# An antibody Fv at the surface of cytochrome c-554

The starting design is an antibody Fv that sits across several surface loops of cytochrome c-554 from *Methylosinus trichosporium*. Every statement about binding here derives from a prediction, and the structures too are computed rather than measured.

Target sequence: AGDPAAGEKVFNKCKACHQVGETAKNAVAPELNGIDGRKSASAEGYNYSEPFKALGITWDEAQFKEFIKNPKAKVPGTKMIFPGLSSENDQANVWAYLSQFGADGKKK

Starting design: VH: QVQLVQSGAEVKKPGASVKVSCKASGYNITRHLLNWVRQAPGQGLEWMGWINAGSGATDYAQKVQGRVTMTADTSTSTAYMDLRSLRSDDTAVYYCARGLYSGDQLSDPVWGQGTTVTVSS VL: DIVMTQTPLSLSVTPGQPASISCKSSQSLLDSNRDSYLYWYLQKPGQPPQLLIYEASERFSGVPDRFSGSGSGTDFTLKISRVEAEDVGIYYCMQEDFLLWTFGQGTKVEIK

The two are predicted to dock like this:
């Protein structure tokens, strides 16, 4: 299992575009509250690309790790600027960090 | 259409500060990162950093870290780049620029017209 | 830090002839998608830069097909199959790595 504290540091690579927590909002990219168990492309009020709308998954650790390892392989045609995380520890750690947040942005 | 219109030219002495504005029109500035790039006379392009106007998040190039602050006012759709402790080698044209990508979609890249900042004693 | 090195720094080209500009990264772009954040820009005299190529080889909308990009890893190339008078200016490669922009030093293209 990943370490949420280490994952928060990894999440710094995502903060340019994504937010979590009670004040998180959609902006450049969708907010990520409640990601564990959330349908892909479902953040309310965010206009996803057609490839993301077509993805049709429910996020869990396995799906998330596959995505952040190689976003363009998982979602062909995504324009999310993210080269990918090759470190399995980093993948597990950032998932552990994100999975702490419920849909309301409060830590579980 | 999408435009980035920058403030006018500035002449400064070493040690002073300069604040360049970049007013966006034709899009919501919270939906795109905004980059700042400068170009010294006869020289190439040098990235200075970006701002996320929606969250206030920034990242700065190492060469200007500690001397630059980028901010945005979403109510006026205007971004700012404040460079302090000016030196003669800060003489450049300063650009704001919206990149190609927005979230998981392509958009139109847009550059401001440039702001000439001259630092001389 | 990554350094992008362009060669040549200056080209003088007979109209209608091809031109080729090299861009070399000091470090291999890591993992499967990093070289896809390689761009080519043209800065015409007195203008801000304009995008020609993104993702190493994709022409941006409205860019003539005489411009093509190629390469991967550390070595990237911009080719102009037939240089025209409107192509005069300074060409920059740029690499975007976790949102950090690194430009090459530029290649000035002139008509002789």
């Amino acid at each position: 299992a990943g370490d949420p504290a280490a994952g928060e540091k990894v999440f710094n690579k995502c903060k340019a575009c994504h937010q979590v927590g009670e004040t998180a909002k959609n902006a450049v990219a969708p907010e990520l509250n409640g990601i564990d168990g959330r349908k892909s492309a479902s953040a309310e009020g965010y206009n996803y690309s057609e490839p993301f709308k077509a993805l049709g998954i429910t996020w869990d650790e396995a799906q998330f790790k596959e995505f952040i390892k190689n976003p363009k392989a998982k979602v062909p045609g995504t324009k999310m600027i993210f080269p990918g995380l090759s470190s399995e520890n980093d993948q597990a750690n950032v998932w552990a960090y994100l999975s702490q947040f419920g849909a309301d942005g409060k830590k579980k | 259409q999408v435009q980035l219109v920058q403030s006018g030219a500035e002449v400064k002495k070493p040690g002073a500060s300069v604040k360049v504005s970049c007013k966006a029109s034709g899009y919501n500035i919270t939906r795109h990162l905004l980059n700042w790039v400068r170009q010294a006379p006869g020289q190439g392009l040098e990235w200075m950093g970006w701002i996320n106007a929606g969250s206030g998040a920034t990242d700065y190039a190492q060469k200007v870290q500690g001397r630059v602050t980028m901010t945005a006012d979403t109510s006026t759709s205007t971004a700012y780049m404040d460079l302090r402790s000016l030196r003669s080698d800060d003489t450049a044209v300063y650009y704001c620029a919206r990149g190609l990508y927005s979230g998981d979609q392509l958009s139109d890249p847009v550059w401001g017209q440039g702001t000439t900042v001259t630092v001389s004693s | 830090d990554i350094v992008m090195t362009q060669t040549p720094l200056s080209l003088s080209v007979t109209p209608g002839q091809p031109a080729s500009i090299s861009c070399k990264s000091s470090q291999s772009l890591l993992d499967s998608n990093r070289d896809s954040y390689l761009y080519w820009y043209l800065q015409k005299p007195g203008q801000p830069p304009q995008l020609l190529i993104y993702e190493a080889s994709e022409r941006f909308s409205g860019v003539p097909d005489r411009f093509s990009g190629s390469g991967s890893g550390t070595d990237f190339t911009l080719k102009i199959s037939r240089v025209e008078a409107e192509d005069v200016g300074i060409y920059y490669c740029m690499q975007e790595d976790f949102l950090l922009w690194t430009f090459g030093q530029g290649t000035k293209v002139e008509i002789k």

Numbering runs sequentially along each chain, without an antibody scheme. The heavy-chain loops meet the target around A16, V28, S49 and K79, often through hydrogen bonds to its backbone. The light-chain loops cover target I81 to P83, and light-chain E55 forms salt bridges with target K72 and K79. Each variant is built on and compared with the baseline, the best design so far.

## CDR-H1 and CDR-H3 against the target backbone

The first variant combines heavy-chain T30F and D104N with light-chain D97F. T30 shares a backbone hydrogen bond with target V28, and D97 grazes target P83. D104 hydrogen-bonds to target S49 and the K79 backbone while resting against F52 and M80. The variant is annotated as sharply lowering predicted affinity. No reliable bound structure emerges, so contacts cannot show which edit is responsible.

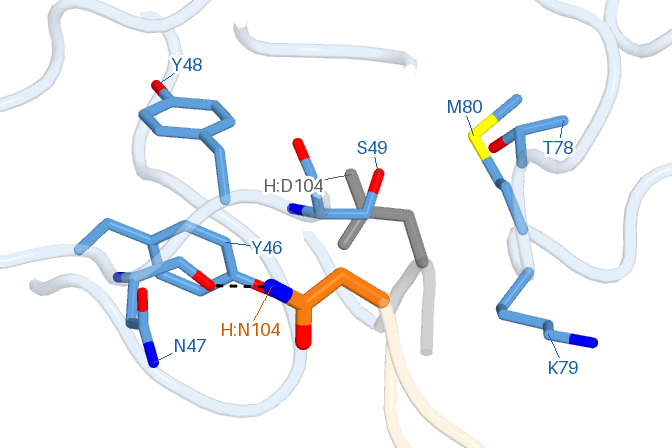
Heavy-chain D104N near target S49, K79 and M80, with the old side chain gray, the new one orange and target residues blue. These views use one predicted model apiece and draw its polar contacts as dashes; the description keeps to bonds found in a majority of the models.

Heavy-chain T30G, R31M and D104S alter two of the same positions along with R31, which hydrogen-bonds to the backbone of target A27. In the baseline, these edits seem strongly unfavorable to modelled binding. The Fv again cannot be placed with confidence. Both variants replace T30 and D104, making either a suspect.

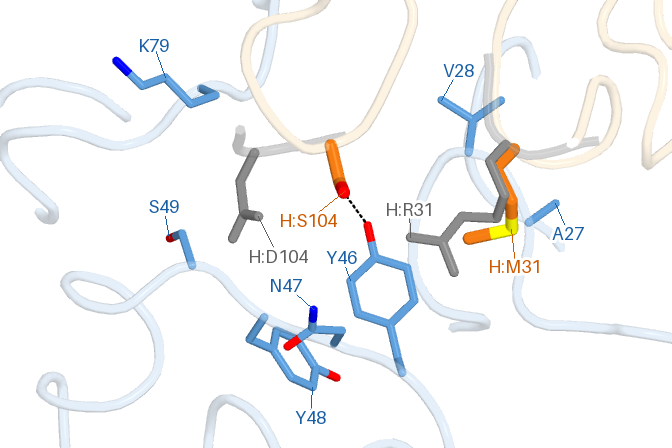
Heavy-chain D104S and R31M beside target A27, Y46, S49 and K79.

## CDR-L1 and CDR-H1

Light-chain Y37W replaces a tyrosine that hydrogen-bonds to the backbone of target M80 and F82 and lies against I81 and P83. Its predicted affinity comes out behind the baseline. The tryptophan keeps only the I81 contact, and the salt bridge to target K72 disappears. The larger ring, lacking a hydroxyl, probably fits this backbone less well.

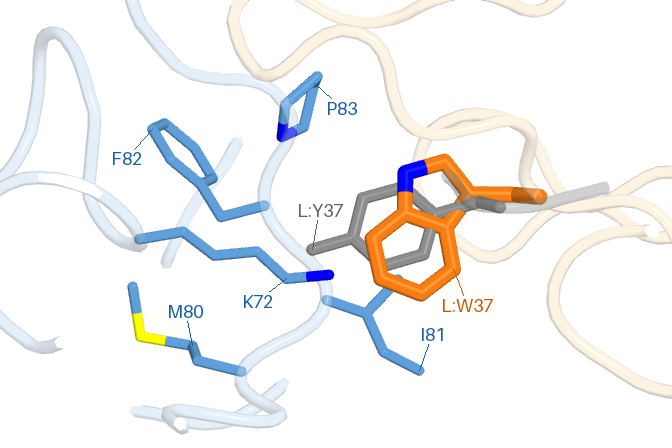
Light-chain Y37W beside target M80, I81, F82 and P83.

The next variant joins light-chain Y37W to heavy-chain T30I and R31W, at the positions bonded to the backbone of target V28 and A27. It is annotated as affinity-enhancing in the prediction, and all three edits enter the baseline. I30 keeps the V28 bond, while W31 spreads over target N26, A27 and Y46. Light-chain W37 still touches only target I81, but light-chain D31 and S32 gain contacts with target P83. Since Y37W alone loses ground, the heavy-chain pair probably supplies the gain or changes how W37 is accommodated.

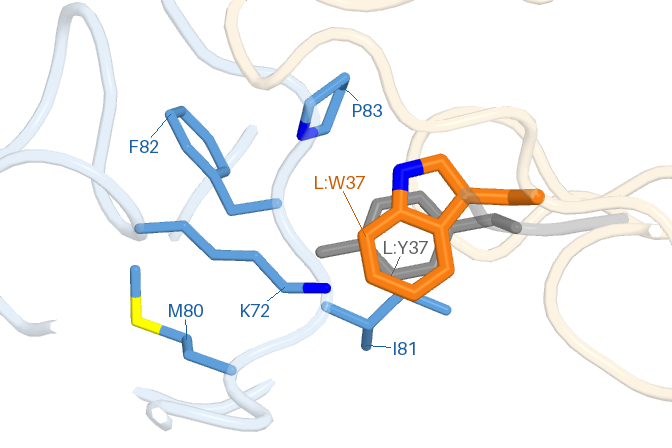
Light-chain Y37W in the combined variant, near target K72, I81 and P83.

## The heavy chain around target Y46 to S49

Heavy-chain Q105E changes a glutamine that hydrogen-bonds to the backbone of target N47 and leans on S49. The edit seems unfavorable to predicted binding, though with some doubt. Glutamate only brushes target N47, S49 and K79. A plausible reason is that a carboxylate cannot donate a hydrogen bond to a backbone carbonyl as an amide can.

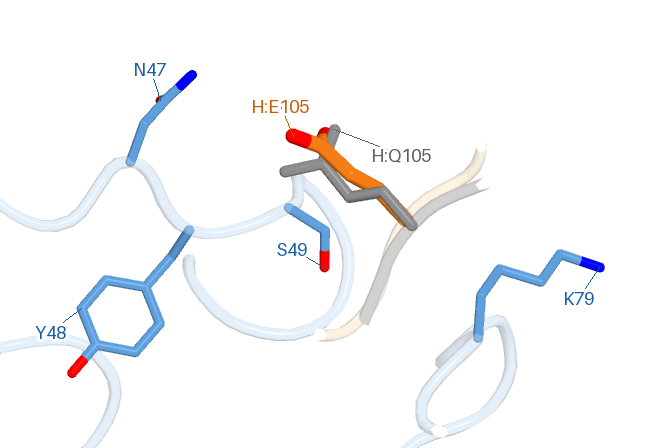
Heavy-chain Q105E beside target N47, S49 and K79.

Heavy-chain W31S, Y101Q and D104N replace the tryptophan on target N26, A27 and Y46, a tyrosine on target K79 and I81, and the aspartate at target S49. Computed affinity falls far behind the baseline. There is no dependable structure to inspect, and the loss of either ring or of the charge could contribute.

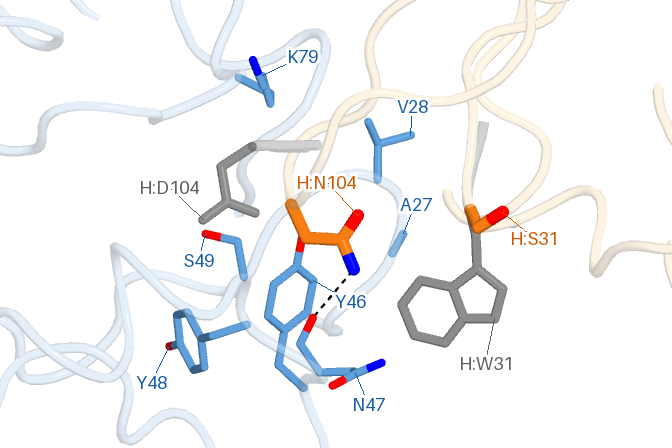
Heavy-chain D104N and W31S near target A27, Y46, S49 and K79.

Heavy-chain W31R alone restores the original arginine where tryptophan covers target N26, A27 and Y46. The prediction marks it as affinity-lowering. Arginine bonds to the A27 backbone and touches A27 and Y46, but does not cover N26. This suggests that the patch prefers a broad ring to a flexible cation, and that W31 contributes to the earlier gain.

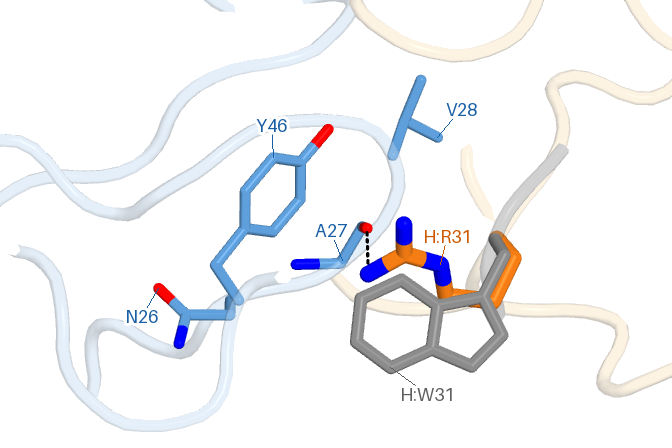
Heavy-chain W31R against target N26, A27 and Y46.

## Contacts with target A16, V28 and I81

Light-chain L99F enlarges a leucine that only just reaches target A16, C17 and I81. The edit appears favorable to modelled binding and is carried forward. Phenylalanine settles against all three with no other contact changing, so it likely fills a nonpolar space that leucine leaves partly empty.

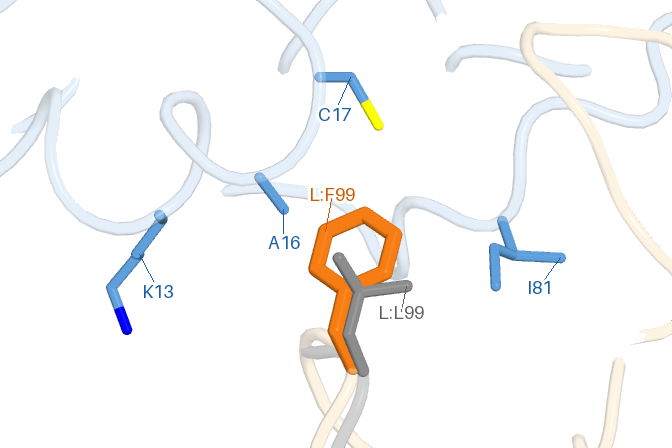
Light-chain L99F among target A16, C17 and I81.

Heavy-chain I30M changes the residue whose backbone pairs with that of target V28. Predicted affinity comes out even, and the baseline keeps isoleucine. Methionine preserves the bond, as suits an interaction that needs no side-chain atoms.

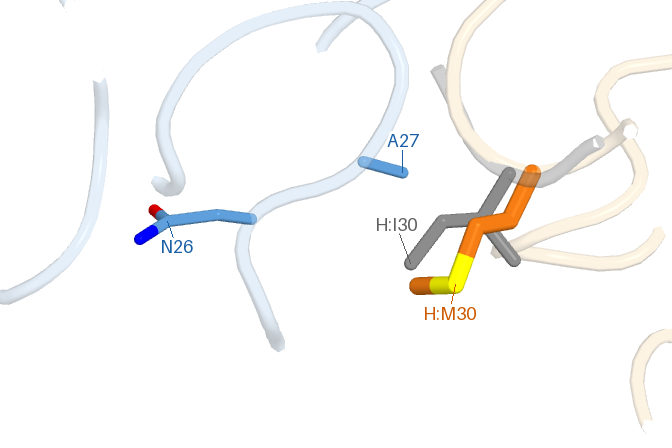
Heavy-chain I30M near target N26 and A27.

Heavy-chain Y101E puts an acid in place of the ring lying on target K79 and I81. It is annotated as preserving computed affinity and is not adopted. Glutamate touches I81 but forms no salt bridge with K79, and light-chain E55 loses its own bridge to that lysine. New contacts elsewhere, with target K25, N70 and L85, may compensate.

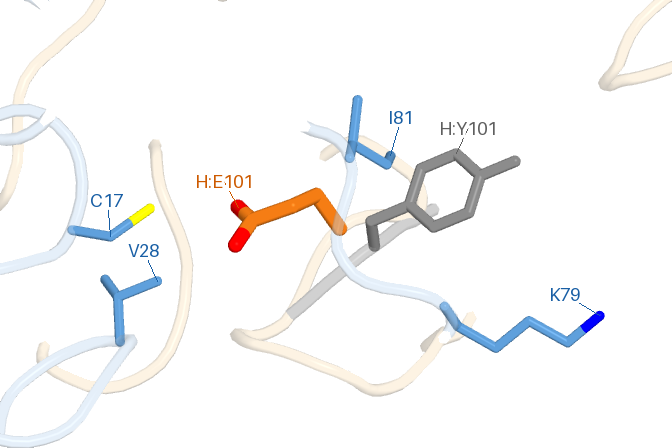
Heavy-chain Y101E beside target K79 and I81.

## The flanks at target A27 and P83, and the loops between

Heavy-chain W31R now accompanies light-chain D31Y and L100R. The tryptophan covers target N26, A27 and Y46, the aspartate touches target P83, and the leucine has no lasting contact. Together the edits seem inconsequential for predicted binding, and none is kept. Heavy-chain R31 bonds to the backbone of target N26, light-chain Y31 skims target S86, and light-chain R100 finds no steady partner. One or both light-chain edits may offset the missing tryptophan.

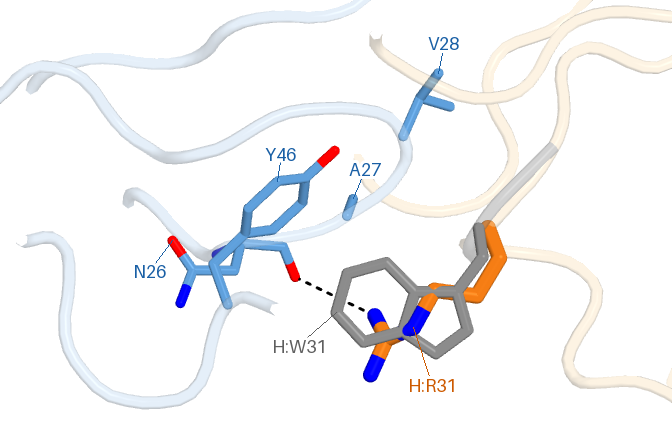
Heavy-chain W31R in the combined variant, near target N26, A27 and Y46.

Heavy-chain W31R by itself takes the same ring out of the baseline, which now carries light-chain F99. Its modelled affinity comes out behind. Arginine reaches target A27 and Y46 but again leaves N26 uncovered, so the added light-chain packing apparently does not make the tryptophan redundant.

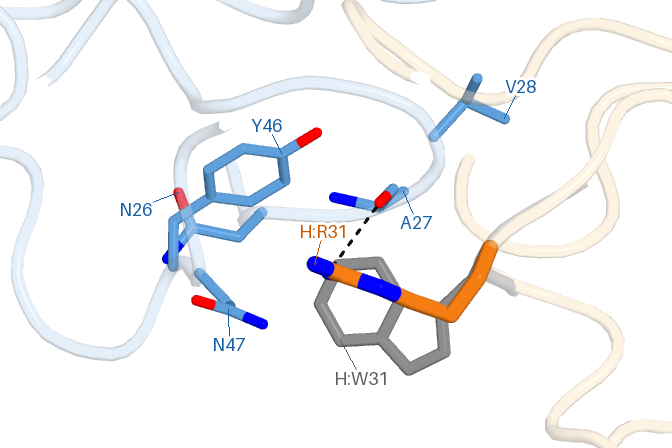
Heavy-chain W31R beside target N26, A27, V28 and Y46.

Heavy-chain G103N and D104N come with light-chain F99R. G103 lightly touches target V28, Y46 and K79 to I81, D104 bonds to target S49 and K79, and F99 rests on target A16, C17 and I81. The variant is annotated with a large loss of predicted affinity. Its placement is too uncertain to yield contacts. Crowding at the glycine, a charge in the nonpolar space and loss of the aspartate are all possible causes.

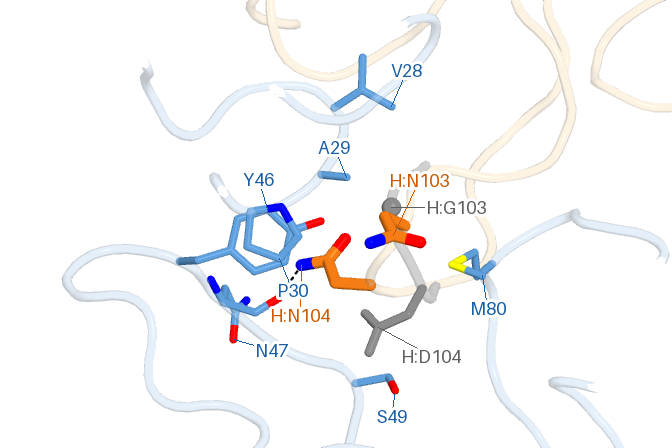
Heavy-chain D104N and G103N near target V28, Y46, S49 and M80, with the old binder laid onto the new pose.

Light-chain D31Y alone replaces the aspartate touching target P83. It seems slightly favorable to computed binding and joins the baseline. Tyrosine stays on P83, and light-chain W37 now reaches target F82 and P83 as well as I81. Aromatic rings pair well with proline, which, along with the added W37 packing, may explain the small gain.

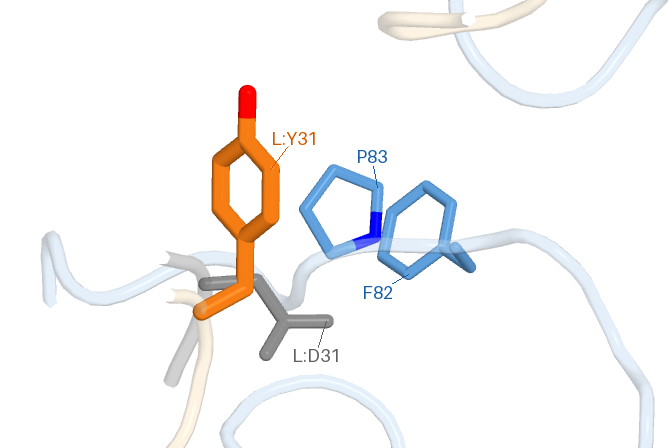
Light-chain D31Y beside target F82 and P83.

With that tyrosine in place, heavy-chain W31R again removes the ring from target N26, A27 and Y46. Expected affinity trails the baseline. Arginine hydrogen-bonds to the backbone of both N26 and A27, but these bonds apparently do not repay the lost packing.

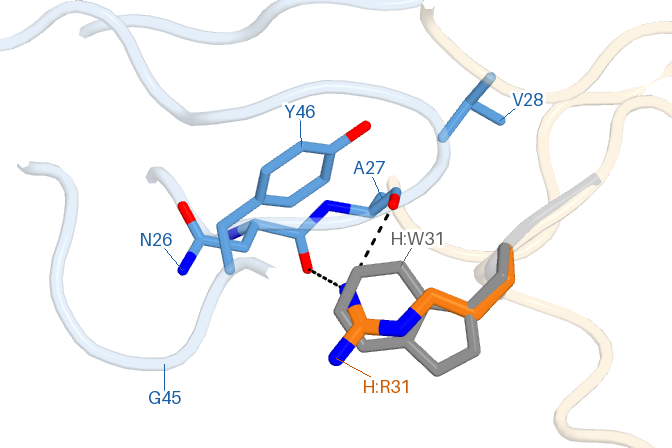
Heavy-chain W31R near target N26, A27, G45 and Y46.

Light-chain Y31D, W37F and F99H change the rings lying, respectively, on target P83, on I81 to P83, and on A16, C17 and I81. The variant is predicted to be affinity-lowering. Light-chain D31 makes no stable contact, while F37 keeps the tryptophan's partners. H99 loses target C17 but gains a bond to the I81 backbone. Reduced packing at light-chain positions 31 and 99 is a likely cause, although this variant cannot separate the edits.

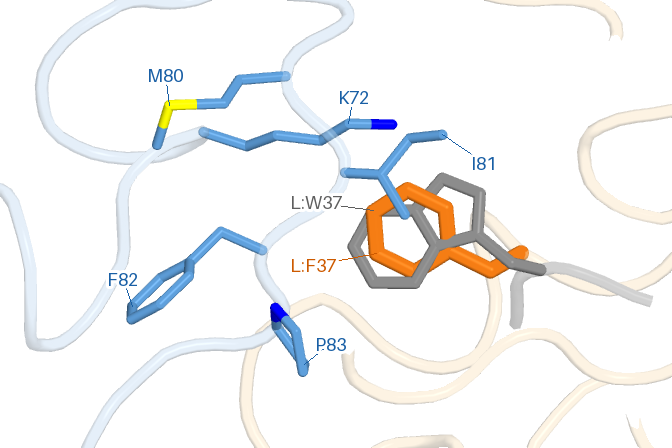
Light-chain W37F against target I81, F82 and P83.

## The interface as a whole

The best design carries heavy-chain T30I and R31W with light-chain D31Y, Y37W and L99F. Its predicted binding is far better than that of the start, and its interface is modelled with moderate confidence.

Final design: VH: QVQLVQSGAEVKKPGASVKVSCKASGYNIIWHLLNWVRQAPGQGLEWMGWINAGSGATDYAQKVQGRVTMTADTSTSTAYMDLRSLRSDDTAVYYCARGLYSGDQLSDPVWGQGTTVTVSS VL: DIVMTQTPLSLSVTPGQPASISCKSSQSLLYSNRDSWLYWYLQKPGQPPQLLIYEASERFSGVPDRFSGSGSGTDFTLKISRVEAEDVGIYYCMQEDFFLWTFGQGTKVEIK

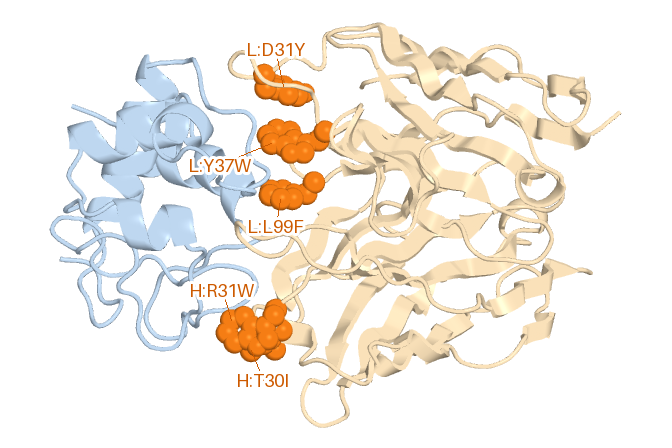
The final complex, with the target pale blue, the binder pale orange and side chains that differ from the start as orange spheres.

The predictions favor aromatic side chains at three sites: heavy-chain W31 over target N26, A27 and Y46, light-chain F99 against target A16, C17 and I81, and, more modestly, light-chain Y31 on target P83. Light-chain position 37 also presents a ring to target I81 to P83, but tryptophan has no demonstrated advantage there and is unfavorable alone in the starting design.

Around target N47 and S49, the predictions favor keeping the polar pair of heavy-chain D104 and Q105. Every variant lacking the aspartate fares far worse, though each carries other edits too, and the glutamine is probably needed as a hydrogen-bond donor. There is more freedom at heavy-chain position 30, which bonds through its backbone and accepts isoleucine or methionine, and at heavy-chain position 101, which tolerates glutamate. The changes to avoid are disturbing that polar pair and trading the ring at heavy-chain position 31 for arginine's hydrogen bonds.